# Mutations in an antibody Fv directed at the BAZ1B bromodomain

The target is the bromodomain of human tyrosine-protein kinase BAZ1B: RRQSLELQKCEEILHKIVKYRFSWPFREPVTRDEAEDYYDVITHPMDFQTVQNKCSCGSYRSVQEFLTDMKQVFTNAEVYNCRGSHVLSCMVKTEQCLVALLHKH

The starting Fv, numbered sequentially along each chain, is: VH: QITLKESGPTLVKPTQTLTLTCTFSGFSLSKNLIEISWIRQPPGKALEWLALIYTPSNVENNPSLKSRLTVTKDTSKNQVVLTMTNMDPVDTATYYCARHSDSGSIKYWGQGTLVTVSS VL: DIQMTQSPSSLSTSVGDRVTITCRASQGINNDLAWYQQKPGKAPKLLIYEASTLQSGVASRFSGSGSGTDFTFTISSLQPEDVATYFCQQVYEFPLTFGQGTKLEIK

The predicted pose of the binder on its target:
Amino acid sequence: RRQSLELQKCEEILHKIVKYRFSWPFREPVTRDEAEDYYDVITHPMDFQTVQNKCSCGSYRSVQEFLTDMKQVFTNAEVYNCRGSHVLSCMVKTEQCLVALLHKH
Amino acid sequence: QITLKESGPTLVKPTQTLTLTCTFSGFSLSKNLIEISWIRQPPGKALEWLALIYTPSNVENNPSLKSRLTVTKDTSKNQVVLTMTNMDPVDTATYYCARHSDSGSIKYWGQGTLVTVSS
Amino acid sequence: DIQMTQSPSSLSTSVGDRVTITCRASQGINNDLAWYQQKPGKAPKLLIYEASTLQSGVASRFSGSGSGTDFTFTISSLQPEDVATYFCQQVYEFPLTFGQGTKLEIK
């Protein structure tokens, strides 16, 4: 019951992150048209639409499972993208936004 | 020198579809992925953000206008195109294309083109 | 949607005076705020980004401050060429939104 309320807050935080100005690279699964070798490099793909789907289907049993997926989005960006790239700049800003939202909730 | 220029019709009748083209000089869309917005300003009124495009598959539309807007990139012509359906006299405004910086602010603006919607 | 409210809507003052314009966001936007200058018949020009950072090539008499919801734009000593309309814009979340503008005139 307490975990269900916390997971509801996680979904609210996700909705705010998706609206965030710099979250656009992470909102949907990466396509091979965008990055041909992506799935050769990234073994655990994750994106905010997939997280939203899992929230909607009740797939998360705990806040930790939600946060693990959110962190996977940022870890994948660090692994795939060169330092100084626009996507990595967006990742840093989006992660900071998430941390700020988690402190509020 | 980076410049942006809007082109398209200056007079449109109600219910018609507006198509505006933003043409870039001083850099190449095919070699650079950058964030481009369309913004409008009714005469004497505030600016209104319409849409932002990053890649052909990543477009953000103002939700108040989402069903009416289509934004595309044509990298071979170095252009971004706005299509807005079902025009109405309230849509009379100067339309700008604009390039965002990494901060999210808008560093480069086109000169703007006034589009009048009337019978 | 985040509303941006500017104050005042218009202002008339003298050359050399200090000018202050405020911008309030309906929710927190951290420092994701820009200030623009727009002269009649022209596109806006970026003056300040990230609330307080002066854009390259912009005169040092322009400054900005604030974070969260309350932001201030200042001209330390008004010059004749500063006659324009000034807008704030939040760039924190979509849809991006502008303040309604402040028209600045010289007496």

All structures and effects described here are model predictions, untested by experiment.

## Step 1: heavy E60Q, H100W and G104A

Heavy E60 forms a salt bridge with target R27, heavy H100 hydrogen-bonds to target R21, and heavy G104 grazes target R21 and F22. With the three mutations, predicted binding is probably reduced, and the starting design remains the current lead. Heavy Q60 hydrogen-bonds to target R27, while heavy W100 and A104 rest against target R21 and F22, respectively. The added packing may not repay weaker polar pairing with the two arginines.

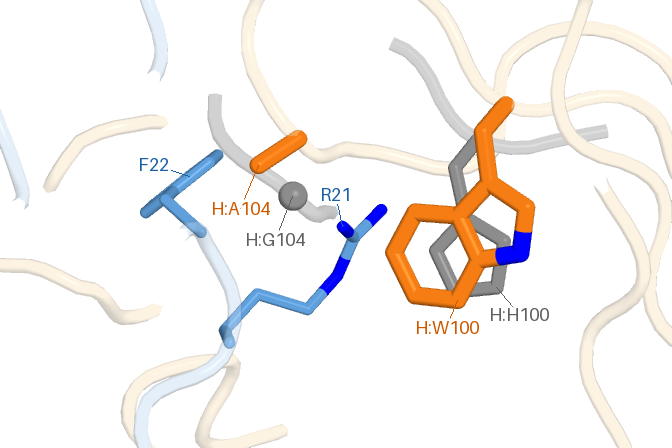
Heavy G104A and H100W beside target R21 and F22, with old side chains gray, new ones orange and target residues blue. In every panel, a dashed line is a polar contact in that particular model; the description keeps to bonds found in a majority of the models.

## Step 2: heavy L52Y and H100E, light V91Y

Heavy L52 and light V91 lie at the fringe of target R21, the hydrogen-bond partner of heavy H100. Predicted binding is essentially unchanged, and the mutations are dropped. Heavy E100 makes a salt bridge with target R21, but heavy E35 loses hydrogen bonds to target W24 and H86, possibly cancelling the benefit.

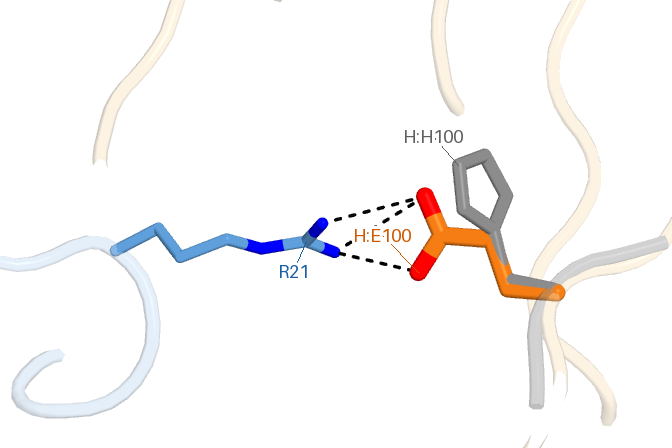
Heavy H100E near target R21, with the old binder overlaid on the new pose.

## Step 3: heavy Y54W and G104K

Heavy Y54 lies against target W24, and heavy G104 scarcely reaches target R21 and F22. The pair causes a large predicted loss and is discarded. No reliable pose emerges, so contacts cannot explain the result, although a lysine might crowd and repel target R21.

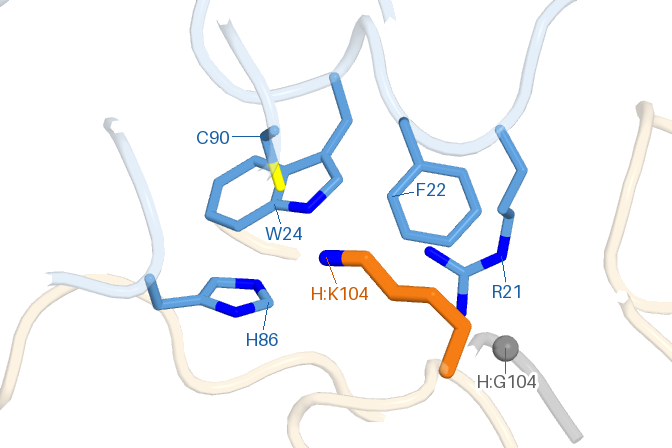
Heavy G104K among target R21, F22, W24, H86 and C90.

## Step 4: heavy Y54I and D102Y

Heavy Y54 contacts target W24, while heavy D102 only skims target F22, H86 and K93. Predicted binding is improved, and this becomes the current lead. Heavy I54 retains the tryptophan contact, and heavy Y102 covers target S85, H86 and S89. Light D32 also gains a hydrogen bond and packing with target Y20, plus a salt bridge with target K93. These additions plausibly outweigh several contacts lost elsewhere, though neither mutation is isolated.

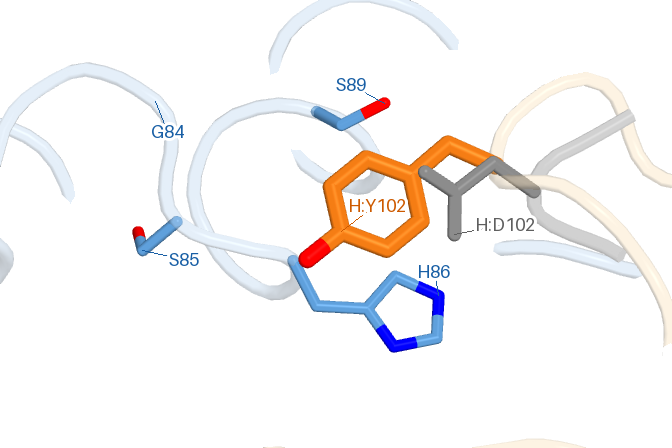
Heavy D102Y beside target G84, S85, H86 and S89.

## Step 5: heavy Y102H, light D32Y and Y92D

Heavy Y102 covers target S85, H86 and S89, and light D32 engages target Y20 and K93. Light Y92 lies against target Y20 and C97 and shares a backbone hydrogen bond with target R21. Predicted binding is sharply reduced, so the current lead stands. The pose is too uncertain to interpret, but removing both a salt bridge and aromatic packing may be costly.

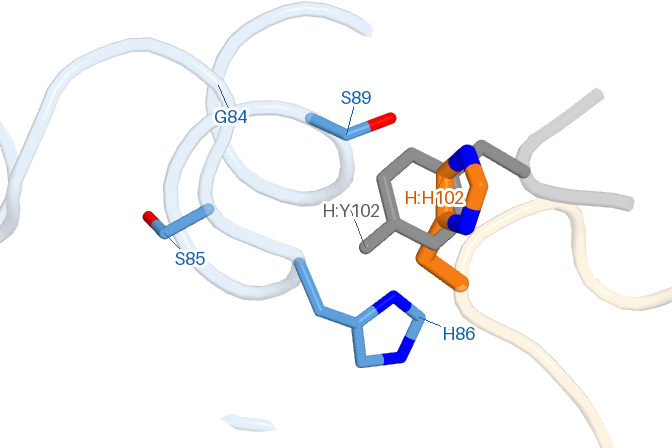
Heavy Y102H near target G84, S85, H86 and S89.

## Step 6: heavy L33Y and Y102D, light N30I

Heavy L33 touches target W24, heavy Y102 covers target S85, H86 and S89, and light N30 hardly reaches target C97 and A100. The result is a predicted gain, and all three mutations are carried forward. Heavy Y33 spans target W24 and V87, while heavy D102 hydrogen-bonds to target H86 and touches S89. Light I30 settles against target C97 and A100. Broader nonpolar contact with these helical residues may explain the gain.

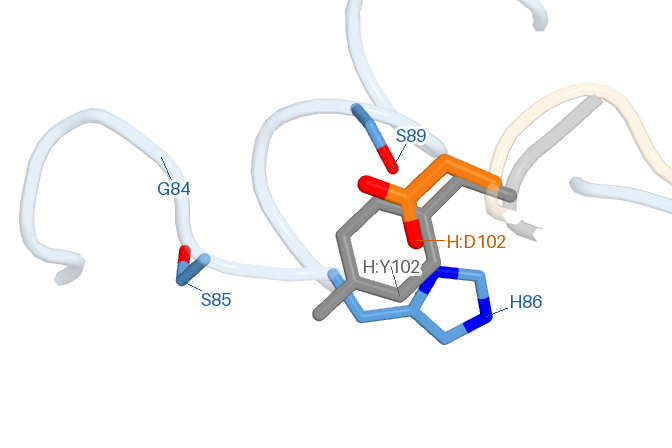
Heavy Y102D beside target G84, S85, H86 and S89.

## Step 7: light S52T and F94Y

Light S52 has no stable target contact, and light F94 rests on target R21. The mutations leave predicted binding unchanged and are not kept. Light T52 remains uninvolved and light Y94 meets the same arginine, suggesting that the hydroxyl adds little.

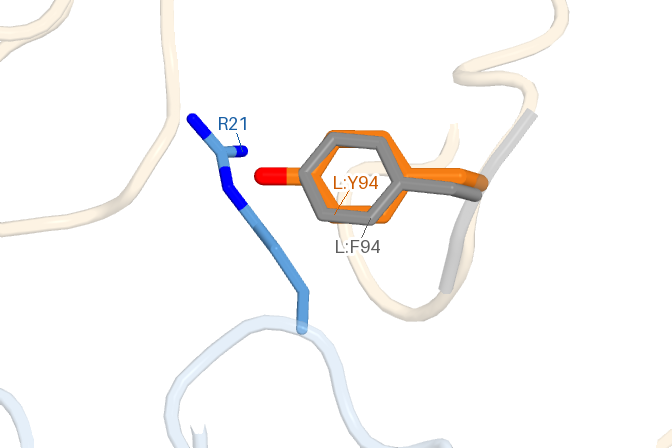
Light F94Y next to target R21.

## Step 8: heavy D102Y, light F94Y

Heavy D102 hydrogen-bonds to target H86 and touches S89, while light F94 contacts target R21. There is no clear predicted gain or loss, and the current lead stays. Heavy Y102 covers target S85, H86 and S89, and light Y94 keeps the arginine contact. New backbone hydrogen bonds to target H86 and R21 may be offset by lost light-chain packing at target C97 and A100.

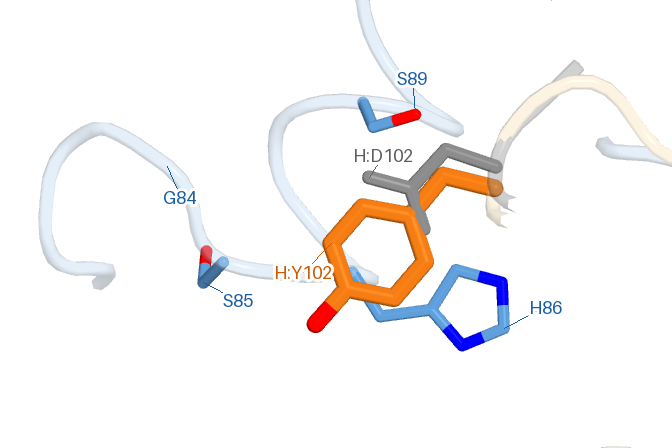
Heavy D102Y with target G84, S85, H86 and S89.

## Step 9: heavy E35S, light V91Y and Y92T

Heavy E35 forms a salt bridge with target R21 and a hydrogen bond with H86. Light V91 grazes target R21 and F22, and light Y92 lies across target Y20 and C97. A large predicted loss follows, and the set is rejected. Heavy S35 offers target R21 only a hydrogen bond, light Y91 makes little contact, and light T92 misses target C97. Heavy H100 and D102 also lose hydrogen bonds. A weakened polar network around target R21 and H86 probably contributes.

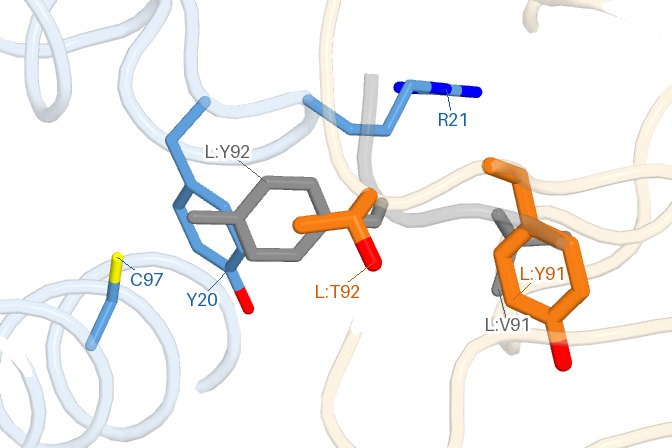
Light Y92T and V91Y near target Y20, R21 and C97.

## Step 10: heavy D102Y and I106V, light F94Y

Heavy D102 contacts target H86 and S89, heavy I106 has no consistent target partner, and light F94 meets target R21. Predicted binding holds level, leaving the current lead in place. Both tyrosines pack as in step 8, and heavy V106 stays uninvolved. At heavy position 102, wider packing seems to trade evenly against the aspartate's hydrogen bond.

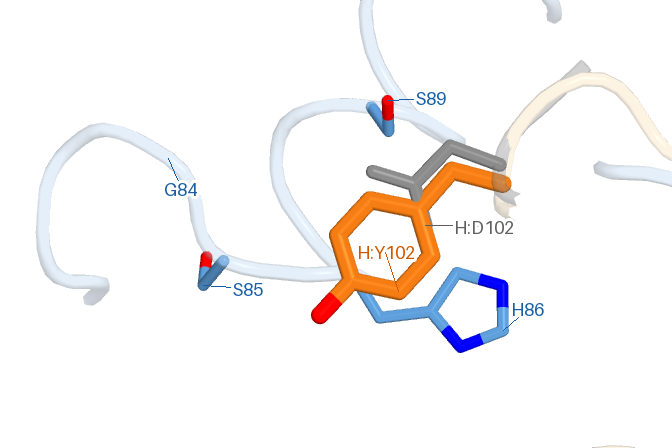
Heavy D102Y alongside target G84, S85, H86 and S89.

## Step 11: heavy N58L and D102Y

Heavy N58 only brushes target W24, while heavy D102 engages target H86 and S89. Predicted binding is unchanged, and neither mutation is retained. Heavy L58 now presses against target W24, and heavy Y102 covers target S85, H86 and S89. The tryptophan already meets heavy Y33 and I54, so further packing may be redundant.

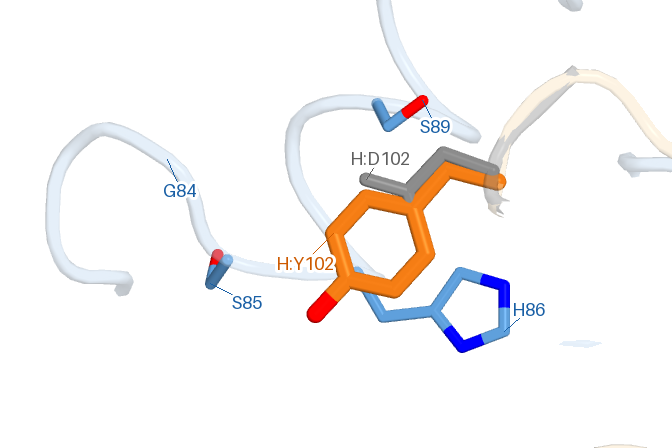
Heavy D102Y near target G84, S85, H86 and S89.

## Step 12: heavy Y33L and I54H, light E93A

Heavy Y33 spans target W24 and V87, heavy I54 also touches that tryptophan, and light E93 forms a salt bridge with target K19. Predicted binding is greatly reduced, and the current lead is kept. Heavy L33 contacts target W24 and H86 but not V87, heavy H54 adds a hydrogen bond to target W24, and light A93 hardly reaches target K19. The lost charge pair and a more polar neighbor for the tryptophan are both plausible causes.

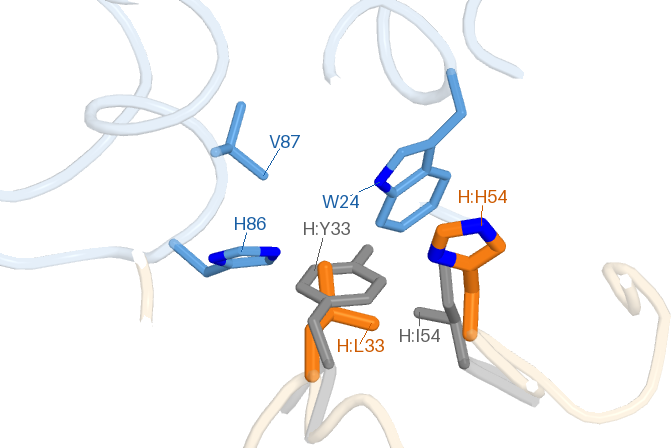
Heavy Y33L and I54H beside target W24, H86 and V87.

## Step 13: heavy S105A, light S52T

Neither serine makes a persistent contact with the target. Predicted binding stays about the same, and both mutations are set aside. The replacements also lack stable contacts, which probably explains their tolerance.

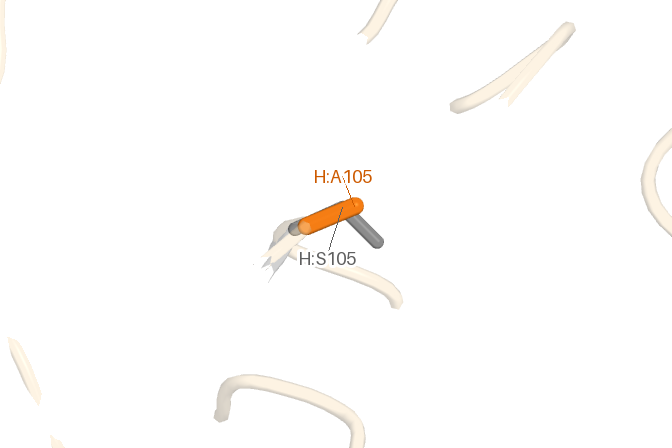
Heavy S105A, with no target residue near enough to draw.

## Step 14: heavy S101A, D102Y and I106V, light I30L

Heavy S101 and I106 lack stable target contacts, heavy D102 engages target H86 and S89, and light I30 rests on target C97 and A100. A slight predicted gain makes this the current lead. Light L30 contacts target Y20 and C97, heavy Y102 covers target S85, H86 and S89, and the heavy Y33 backbone hydrogen-bonds to target H86. Heavy A101 and V106 remain uninvolved. Since heavy D102Y and I106V belong to the neutral set in step 10, light I30L or an indirect effect of heavy S101A may contribute.

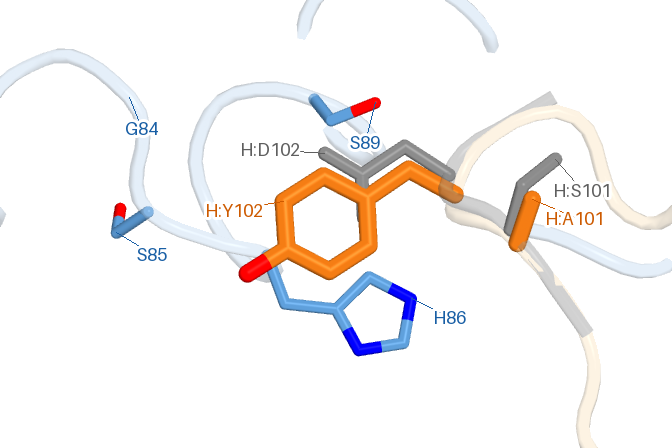
Heavy D102Y and S101A with target G84, S85, H86 and S89.

## Step 15: heavy Y33L and Y102D, light F94Y

Heavy Y33 touches target W24, H86 and V87, heavy Y102 covers target S85, H86 and S89, and light F94 meets target R21. Predicted binding is unchanged, so the set is dropped. Heavy L33 keeps only target W24, heavy D102 hydrogen-bonds to target H86, and light Y94 preserves the arginine contact. That hydrogen bond and new packing of heavy N58 against target W24 may offset the losses, which include the heavy E60 salt bridge.

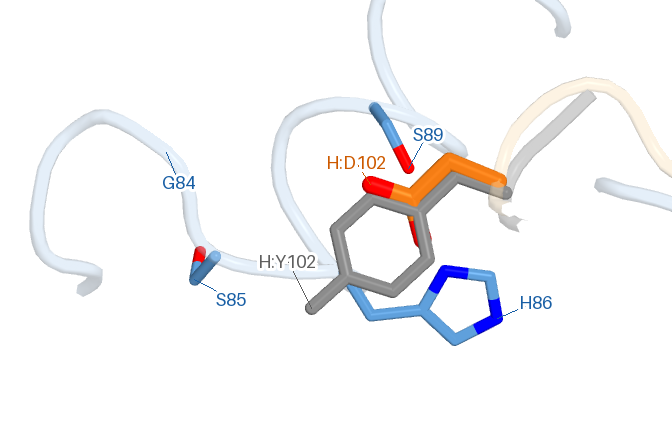
Heavy Y102D near target G84, S85, H86 and S89.

## Step 16: heavy N58L and Y102N, light F94Y

Heavy N58 grazes target W24, heavy Y102 lies over target S85, H86 and S89, and light F94 contacts target R21. No predicted gain or loss results, and the current lead stands. Heavy L58 and light Y94 rest on target W24 and R21, respectively. Heavy N102 hydrogen-bonds to target H86 and S89, apparently substituting for the ring. The salt bridge from heavy E60 to target R27 again disappears.

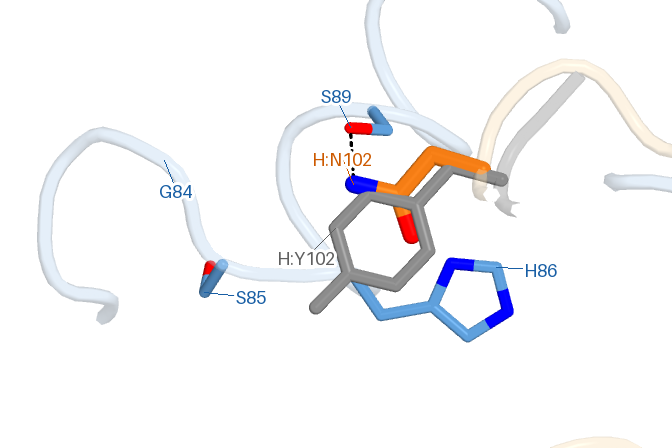
Heavy Y102N beside target G84, S85, H86 and S89.

## Step 17: heavy Y33L and Y102D

The two tyrosines share target H86 and together reach target W24, S85, V87 and S89. Replacing them leaves predicted binding about unchanged, and the pair is not adopted. Heavy L33 touches target H86, heavy D102 hydrogen-bonds to it, and heavy N58 meets target W24. These contacts may compensate for the rings and for a lost hydrogen bond between heavy H100 and target R21.

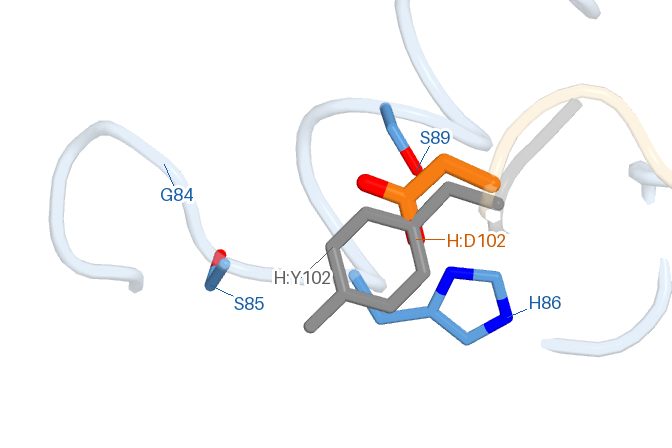
Heavy Y102D with target G84, S85, H86 and S89.

## Final design and predicted preferences

The best design comes from step 14, with predicted binding much improved over the start. It carries heavy L33Y, Y54I, S101A, D102Y and I106V, and light N30L.

Its sequence is: VH: QITLKESGPTLVKPTQTLTLTCTFSGFSLSKNYIEISWIRQPPGKALEWLALIITPSNVENNPSLKSRLTVTKDTSKNQVVLTMTNMDPVDTATYYCARHAYSGSVKYWGQGTLVTVSS VL: DIQMTQSPSSLSTSVGDRVTITCRASQGILNDLAWYQQKPGKAPKLLIYEASTLQSGVASRFSGSGSGTDFTFTISSLQPEDVATYFCQQVYEFPLTFGQGTKLEIK

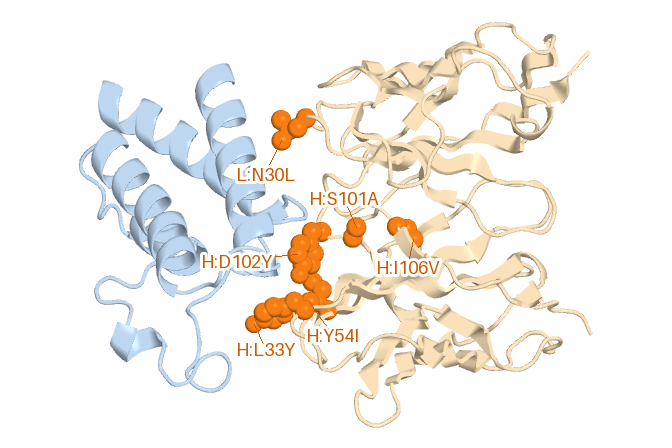
The final complex, with the target pale blue, the binder pale orange and side chains that differ from the start as orange spheres.

The predictions favor enclosing target R21 with an acid at heavy E35, hydrogen bonds from heavy H100 and the backbones of heavy G104 and light Y92, and packing from light F94 (or tyrosine) and L96. Target Y20 and C97 suit aromatic light Y92 and an aliphatic residue at light position 30. Acidic light D32 and E50 pair with target K93, while light E93 faces target K19.

Near target W24, the predictions favor heavy I54, with tyrosine or leucine at heavy position 33. Heavy position 102, facing target H86 and S89, accepts tyrosine, aspartate or asparagine.

Predicted losses accompany replacing light Y92, removing the acids at heavy E35, light D32 or light E93, enlarging heavy G104, or placing tryptophan or histidine at heavy position 54. These changes appear only in combinations, so their individual costs are uncertain, but the predictions favor avoiding them.